Mutating a nanobody against a DUF2958 protein

The target is a DUF2958 domain-containing protein from Flavobacteriaceae.

Target sequence: MKLINDELTKRFKEVGRQNKNPLVIAKFFDPAGSATWYATEYDGETNICFGYVTGLAFDEWGSFSITELEAIKRPFGLTIERDIHFKEIPFNTLMNTNF

Starting nanobody, numbered sequentially along the chain: QVQLQESGGGLVQAGGSLRLSCAASGNTFGINVMGWYRQAPGKERELVASILSNGRTNYADSVKGRFTISRDNAKNTVYLQMNSLKPEDTAVYYCAAFSSRGLSSSSLFGDEGLYWGQGTQVTVSS

Predicted structure:
Amino acid sequence: MKLINDELTKRFKEVGRQNKNPLVIAKFFDPAGSATWYATEYDGETNICFGYVTGLAFDEWGSFSITELEAIKRPFGLTIERDIHFKEIPFNTLMNTNF
Amino acid sequence: QVQLQESGGGLVQAGGSLRLSCAASGNTFGINVMGWYRQAPGKERELVASILSNGRTNYADSVKGRFTISRDNAKNTVYLQMNSLKPEDTAVYYCAAFSSRGLSSSSLFGDEGLYWGQGTQVTVSS
Repeated sequence: MKLINDELTKRFKEVGRQNKNPLVIAKFFDPAGSATWYATEYDGETNICFGYVTGLAFDEWGSFSITELEAIKRPFGLTIERDIHFKEIPFNTLMNTNF
Repeated sequence: QVQLQESGGGLVQAGGSLRLSCAASGNTFGINVMGWYRQAPGKERELVASILSNGRTNYADSVKGRFTISRDNAKNTVYLQMNSLKPEDTAVYYCAAFSSRGLSSSSLFGDEGLYWGQGTQVTVSS
């Protein structure tokens, strides 16, 4: 599945680099497991996001490659997916309502 | 550890139906997907159908419209309703489940967390 479309690319560009309490613009997830990637920034030239990753060994901020996420193969023929129902939300609001 | 127990296999004439069941037991917390694979003699094991904990399903093209997967979350049991069976459906059918509990980030690239049943034979006579 293509994780970032033209609409998201435009939105990440409009928002740009962020500081404290960043807007979470997109959510990617492993449908077979618990891993979730909350993206706040995206560089279309490198295909690298910055964001918050949960559901692995550590919950942590970091950069992650969209190219690498799109290459991950999960059991049952599943792949990493974008949550198409996800609505933009400030990070601190997200953490207070979901954690 | 997760244990999977299949039932419902057997011999059936072409055009007939069978219903497979698979009950998961043991440490079933964290099972997000269950499904069925099959393996015919001399062939590789292939995905038949899968169902996520949220009810989303997927089917191999060869079984779409004939097979239906369902699950009972309270019993940790999945079912495969097989209708309009063909001789080419003859295989050992394996239940499989994936559990993400206790996995590291490196497990995203392998089959760690994937559990298999012992298999049940389905034979479709012409």

All structures and binding outcomes here are computational predictions, and none has been measured.

1. Suppose the binder takes on G35S and L114E. Would that be an upgrade? No, a large predicted downgrade, so the starting design remains the template, the best design so far. Binder Gly35 grazes target Phe76, and binder Leu114 rests against target Pro75 and Phe76. The variant cannot be placed reliably on the target. A charge beside those nonpolar rings may be costly, though either mutation could be responsible.

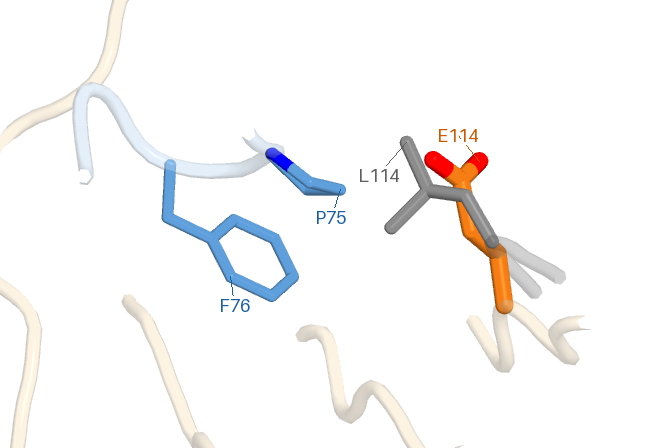
L114E beside target Pro75 and Phe76, with the old side chain gray, the new one orange and target residues blue. In every panel, a dashed line is a polar contact in that particular model; the text counts only contacts that most of the models share.

2. What is the expected effect of S100D with G110S? They are expected to enhance binding, and both enter the template. Binder Asp100 keeps serine's contact with target Gly33 and adds hydrogen bonds to the backbone and side chain of target Ser34. Binder position 110 only brushes target Arg74, before and after. A carboxylate accepts hydrogen bonds well, making Asp100 the likelier contributor, although it is not tested alone.

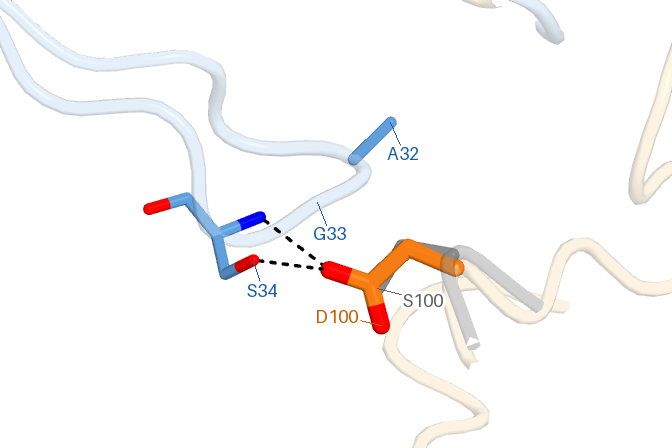
S100D beside target Ala32, Gly33 and Ser34.

3. Would G35L with F98Y be a step backward? Yes, modelled binding worsens greatly. Binder Leu35 reaches target Pro75, while binder residue 98 leaves target Ala32 and Pro75 to touch and hydrogen-bond with Arg74. The binder shifts, and its Asn32 and Tyr37 lose their bonds to the backbone of target Ala32 and Phe76. Despite new contacts elsewhere, the added bulk may spoil a close fit.

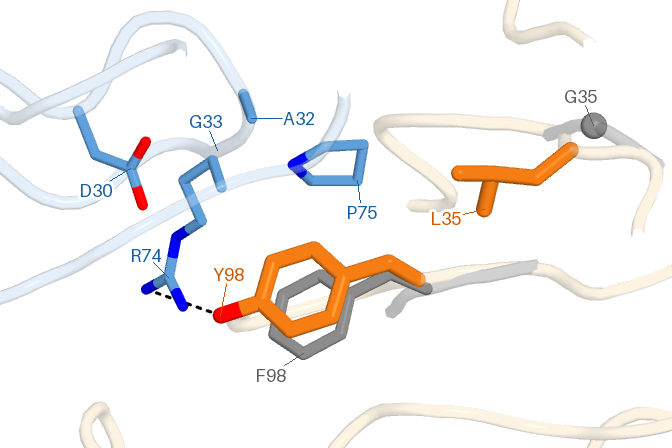
F98Y and G35L near target Ala32, Arg74 and Pro75, with the old binder laid onto the new pose.

4. Can N58K with S107G be regarded as beneficial? No, the pair is predicted to be detrimental. Binder Asn58 skims target Phe76, whereas Lys58 hydrogen-bonds to the backbone of target Gly77. Binder position 107, however, loses its backbone bond to target Arg74. Glycine may loosen the binder's CDR3 loop at a cost the new bond cannot repay.

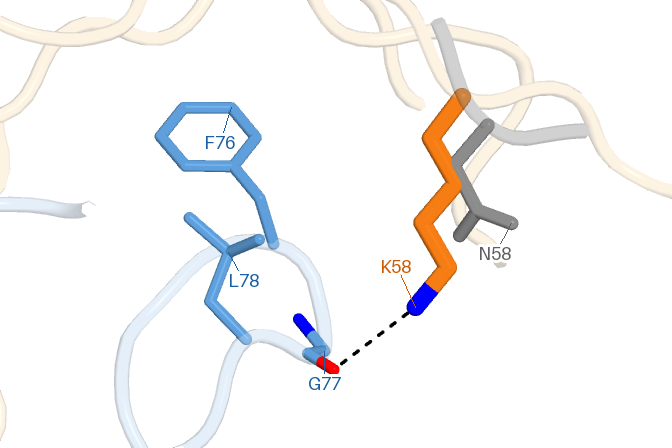
N58K beside target Phe76, Gly77 and Leu78.

5. Is the variant with V33P and F98P going to bind worse? Yes, far worse by prediction, with no dependable pose. In the template, Val33 touches target Ala32, Phe76 and Leu78, and binder Phe98 meets target Ala32 and Pro75. Each thus bridges two target loops. Proline restricts the backbone and lacks an amide hydrogen, so these mutations may distort both bridges.

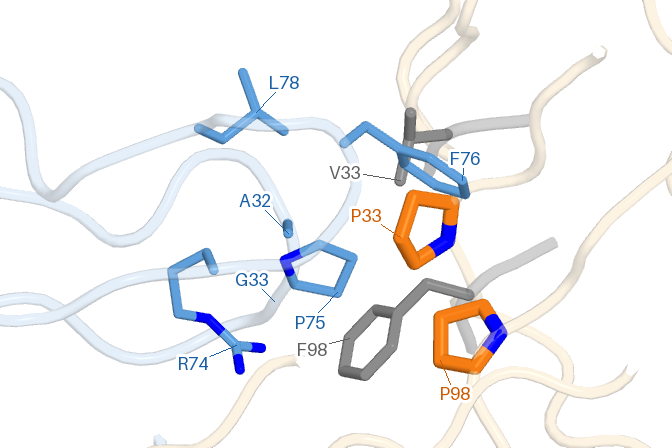
V33P and F98P near target Ala32, Pro75, Phe76 and Leu78.

6. Is it true, as a colleague thinks, that F98R with D100A weakens binding? Yes, the computed loss is large, and the variant's placement is uncertain. Arginine puts a charge where binder Phe98 meets nonpolar target Ala32 and Pro75. Alanine cannot make the side-chain hydrogen bonds that link binder Asp100 to target Ser34. Both changes plausibly hurt.

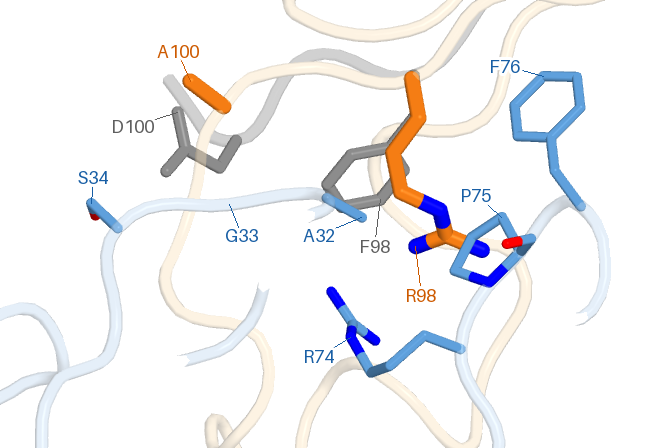
F98R and D100A near target Ala32, Ser34 and Pro75, with the variant laid onto the template's pose.

7. Suppose someone swaps in F98K and L108I. Is that an upgrade? No, a steep predicted downgrade, without a trustworthy pose. Binder Leu108 nestles against target Trp37, Leu56 and Arg74, and its backbone bonds to that arginine. Isoleucine branches nearer the backbone and may fit differently, but replacing the binder's Phe98 ring with charged lysine could also account for the loss.

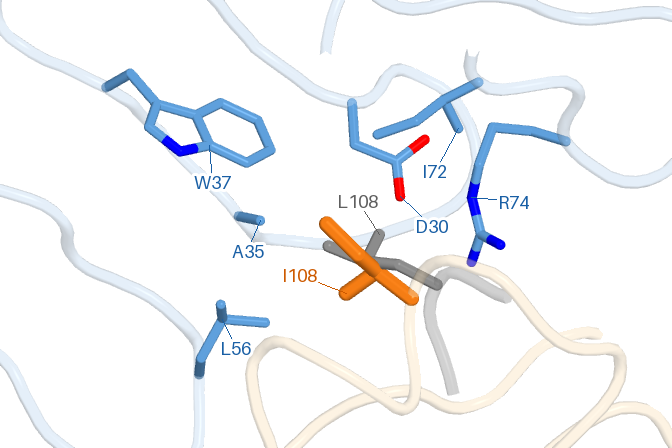
L108I among target Trp37, Leu56, Ile72 and Arg74.

8. In short, what should R101E with S106P do to binding? The pair is expected to enhance it, and both mutations join the template. Binder position 101 has no lasting target contact with either charge, while binder Pro106 gains one with target Leu56. Binder Asn32 also gains a bond to the backbone of target Gly33, though binder Asp100 now lies near the similarly charged target Asp30. Proline may supply nonpolar surface and steady the loop, but a contribution from Glu101 remains possible.

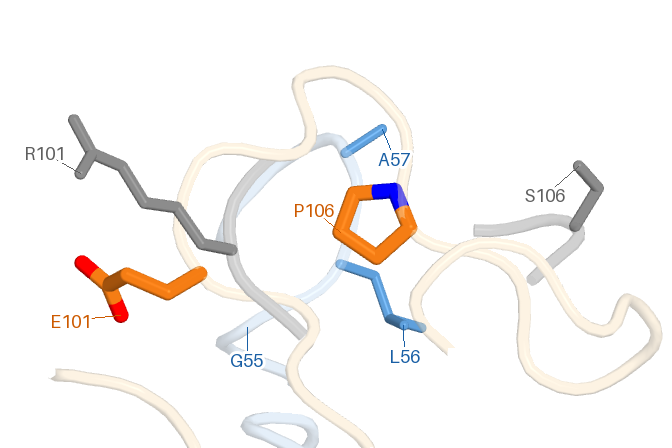
S106P and R101E with target Gly55, Leu56 and Ala57, the old binder laid onto the new pose.

9. Would F98R with L108S set this binder back? Yes, predicted binding worsens sharply. Binder Arg98 trades the ring's contacts for a place near target Arg74, where like charges may repel. Small, polar Ser108 in the binder loses leucine's hold on target Asp30, Trp37, Leu56, Ile72 and Arg74. Binder Phe109 takes over part of that patch, apparently without making up the difference.

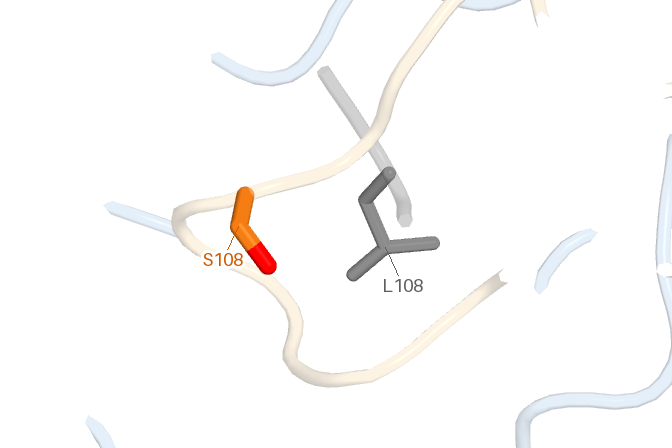
L108S, with no target residue close enough to be drawn.

10. Can L52A with F98L be considered helpful for engaging the target? No, it is strongly detrimental in the model. Binder position 52 gives up its faint contact with target Pro31 and Leu78. Binder Leu98 keeps target Ala32 but meets Phe76 instead of Pro75. The binder moves, its Leu103 arriving at target Ala32 as its Asn32 and Val33 stop resting there. Nonpolar character alone may not suffice at position 98.

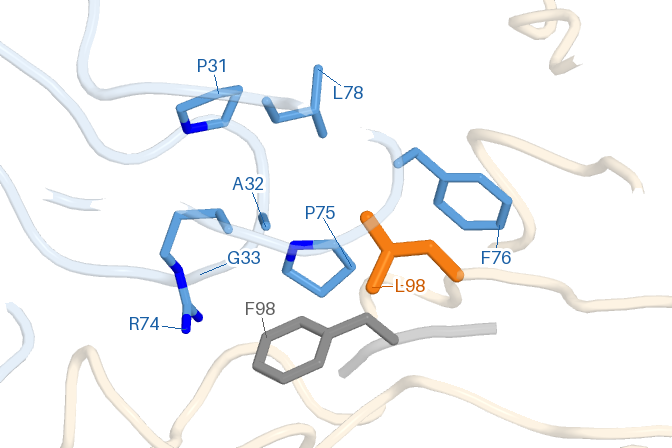
F98L near target Ala32, Pro75 and Phe76.

11. Will the variant with S50D and L52Y bind worse? Yes, it is predicted to bind much worse, and no convincing complex emerges. Binder Ser50 sits against target Phe76, and binder Leu52 lightly touches target Pro31 and Leu78. Aspartate may bury a charge against the ring, while tyrosine may crowd its surroundings.

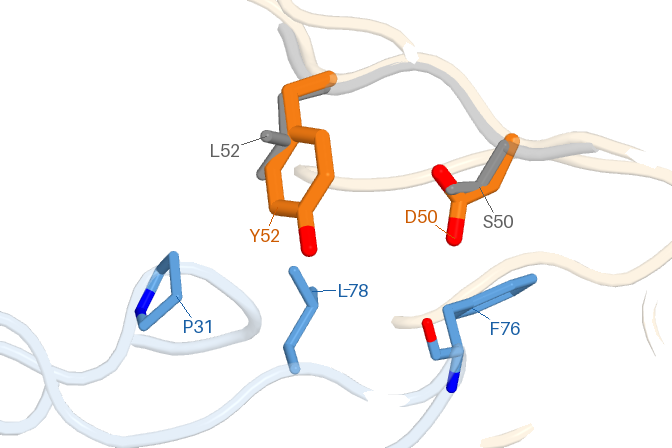
L52Y and S50D near target Pro31, Phe76 and Leu78, with the variant laid onto the template's pose.

12. A colleague suspects that D100N with P106L binds more poorly. Does the prediction agree? Yes, it does. Binder Asn100 still touches target Gly33 but lacks aspartate's bonds to target Ser34. Binder Leu106 loses proline's contact with target Leu56, which binder Ser105 picks up. The carboxylate and the proline ring may each offer something that a similarly polar or nonpolar residue does not.

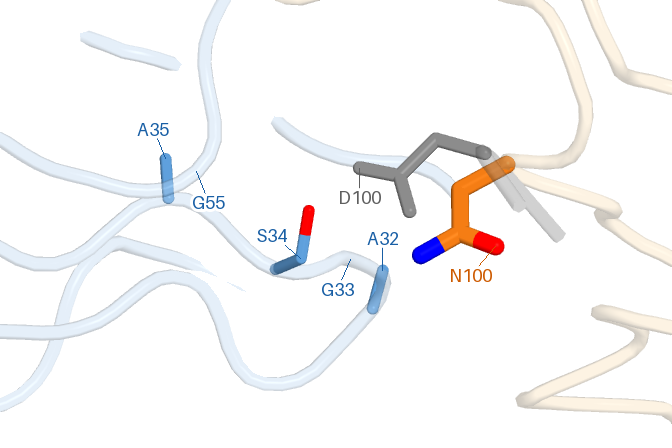
D100N near target Gly33, Ser34 and Ala35.

13. Suppose S50L and F109Q go in. Would binding be upgraded? No, the model gives a downgrade. Binder Leu50 keeps target Phe76 and reaches target Leu78, but binder Val33 loses that same leucine. Binder Gln109 scarcely reaches target Ile72, against which phenylalanine rests. A polar amide probably suits that aliphatic neighbour less well.

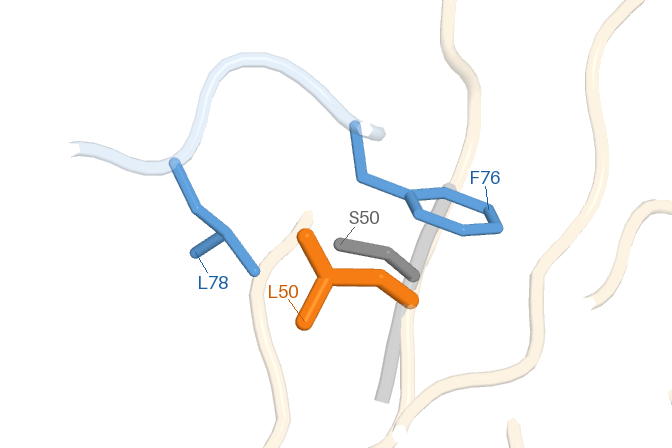
S50L beside target Phe76 and Leu78.

14. What effect is expected from N32L with D100A? They are expected to diminish binding greatly. Binder Leu32 still touches target Ala32 but loses asparagine's bonds to the backbone of target Ala32 and Gly33. Binder Ala100 lets go of target Gly33 and Ser34, and binder Val33, Phe98 and Pro106 lose contacts too. This target loop seems to need polar partners.

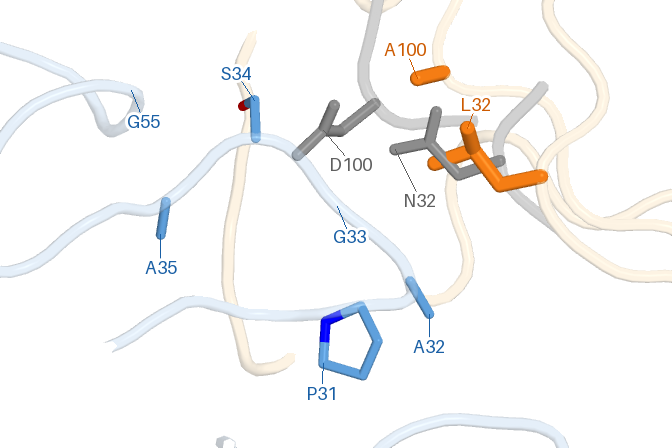
N32L and D100A near target Ala32, Gly33 and Ser34.

15. Would F98R with L108P be a step backward? Yes, predicted binding worsens. Binder Arg98 bonds to the backbone of target Ala32 but again lies near positive target Arg74. Binder Pro108 keeps target Trp37, Ile72 and the backbone bond to Arg74, while losing Asp30 and Leu56. The setback is smaller than for F98R with L108S, suggesting that proline preserves more of leucine's role than serine does.

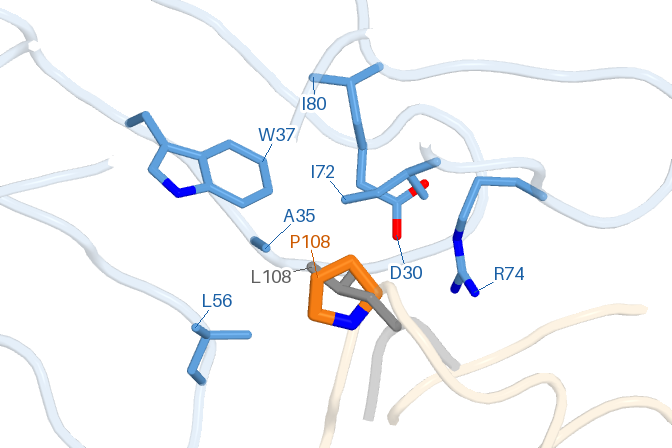
L108P among target Trp37, Leu56, Ile72 and Arg74.

16. Can V33T with L52Q be regarded as beneficial? No, it is computed to be highly detrimental. Binder Thr33 retains target Phe76 but loses valine's contacts with target Ala32 and Leu78. Binder Gln52, like leucine, only grazes target Pro31 and Leu78. Polar groups may be unwelcome on this nonpolar surface, though the contacts do not fully explain so large a loss.

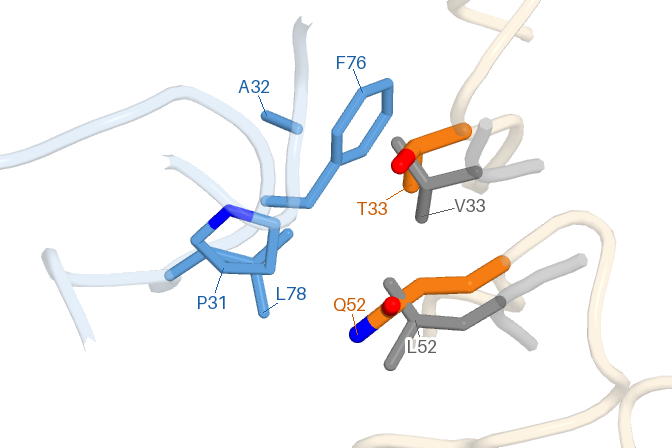
V33T and L52Q near target Pro31, Ala32, Phe76 and Leu78.

17. Is the variant with G35R and S50R going to bind worse? Yes, far worse in the prediction, which yields no reliable placement. Binder Gly35 and Ser50 are both small neighbours of target Phe76. Two long, positive side chains probably fill the space its ring needs.

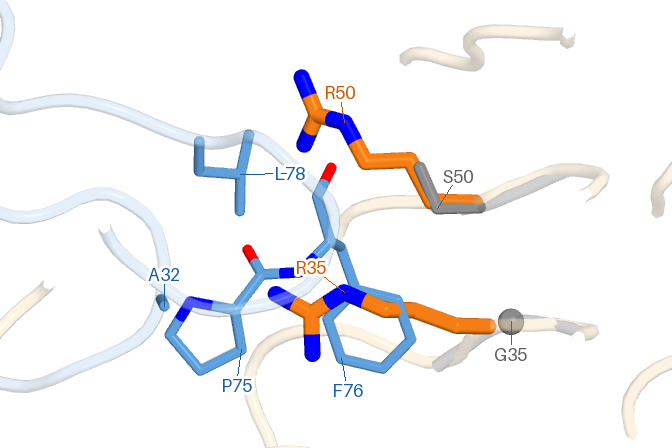
S50R and G35R near target Pro75, Phe76 and Leu78, with the variant laid onto the template's pose.

The best design overall carries S100D, R101E, S106P and G110S. It is predicted to bind far better than the start, with moderate confidence in its modelled interface.

Final sequence: QVQLQESGGGLVQAGGSLRLSCAASGNTFGINVMGWYRQAPGKERELVASILSNGRTNYADSVKGRFTISRDNAKNTVYLQMNSLKPEDTAVYYCAAFSDEGLSSPSLFSDEGLYWGQGTQVTVSS

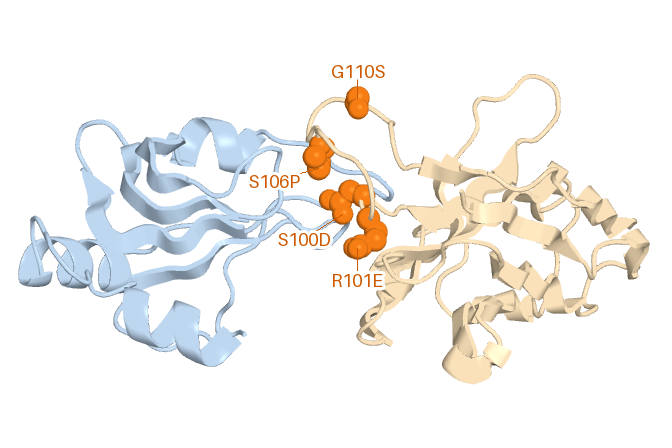
The whole final complex, with the target pale blue, the binder pale orange and side chains that differ from the start as orange spheres.

What does this target want from a binder? The predictions favor an uncharged cradle for target Pro75 and Phe76, built from binder Val33, Tyr37, Leu47, Ala96, Phe98 and Leu114, with small residues at binder positions 35 and 50. They favor hydrogen-bonding side chains, binder Asn32 and Asp100, along the target loop from Ala32 to Ser34. Over the patch formed by target Trp37, Leu56 and Ile72, they favor the binder's nonpolar Pro106, Leu108 and Phe109.

They disfavor replacing binder Phe98, adding charge or bulk around target Phe76, removing the hydrogen-bonding groups at binder positions 32 and 100, and making binder positions 33, 108 or 109 polar. Because the mutations come in pairs, these preferences for single positions remain inferences.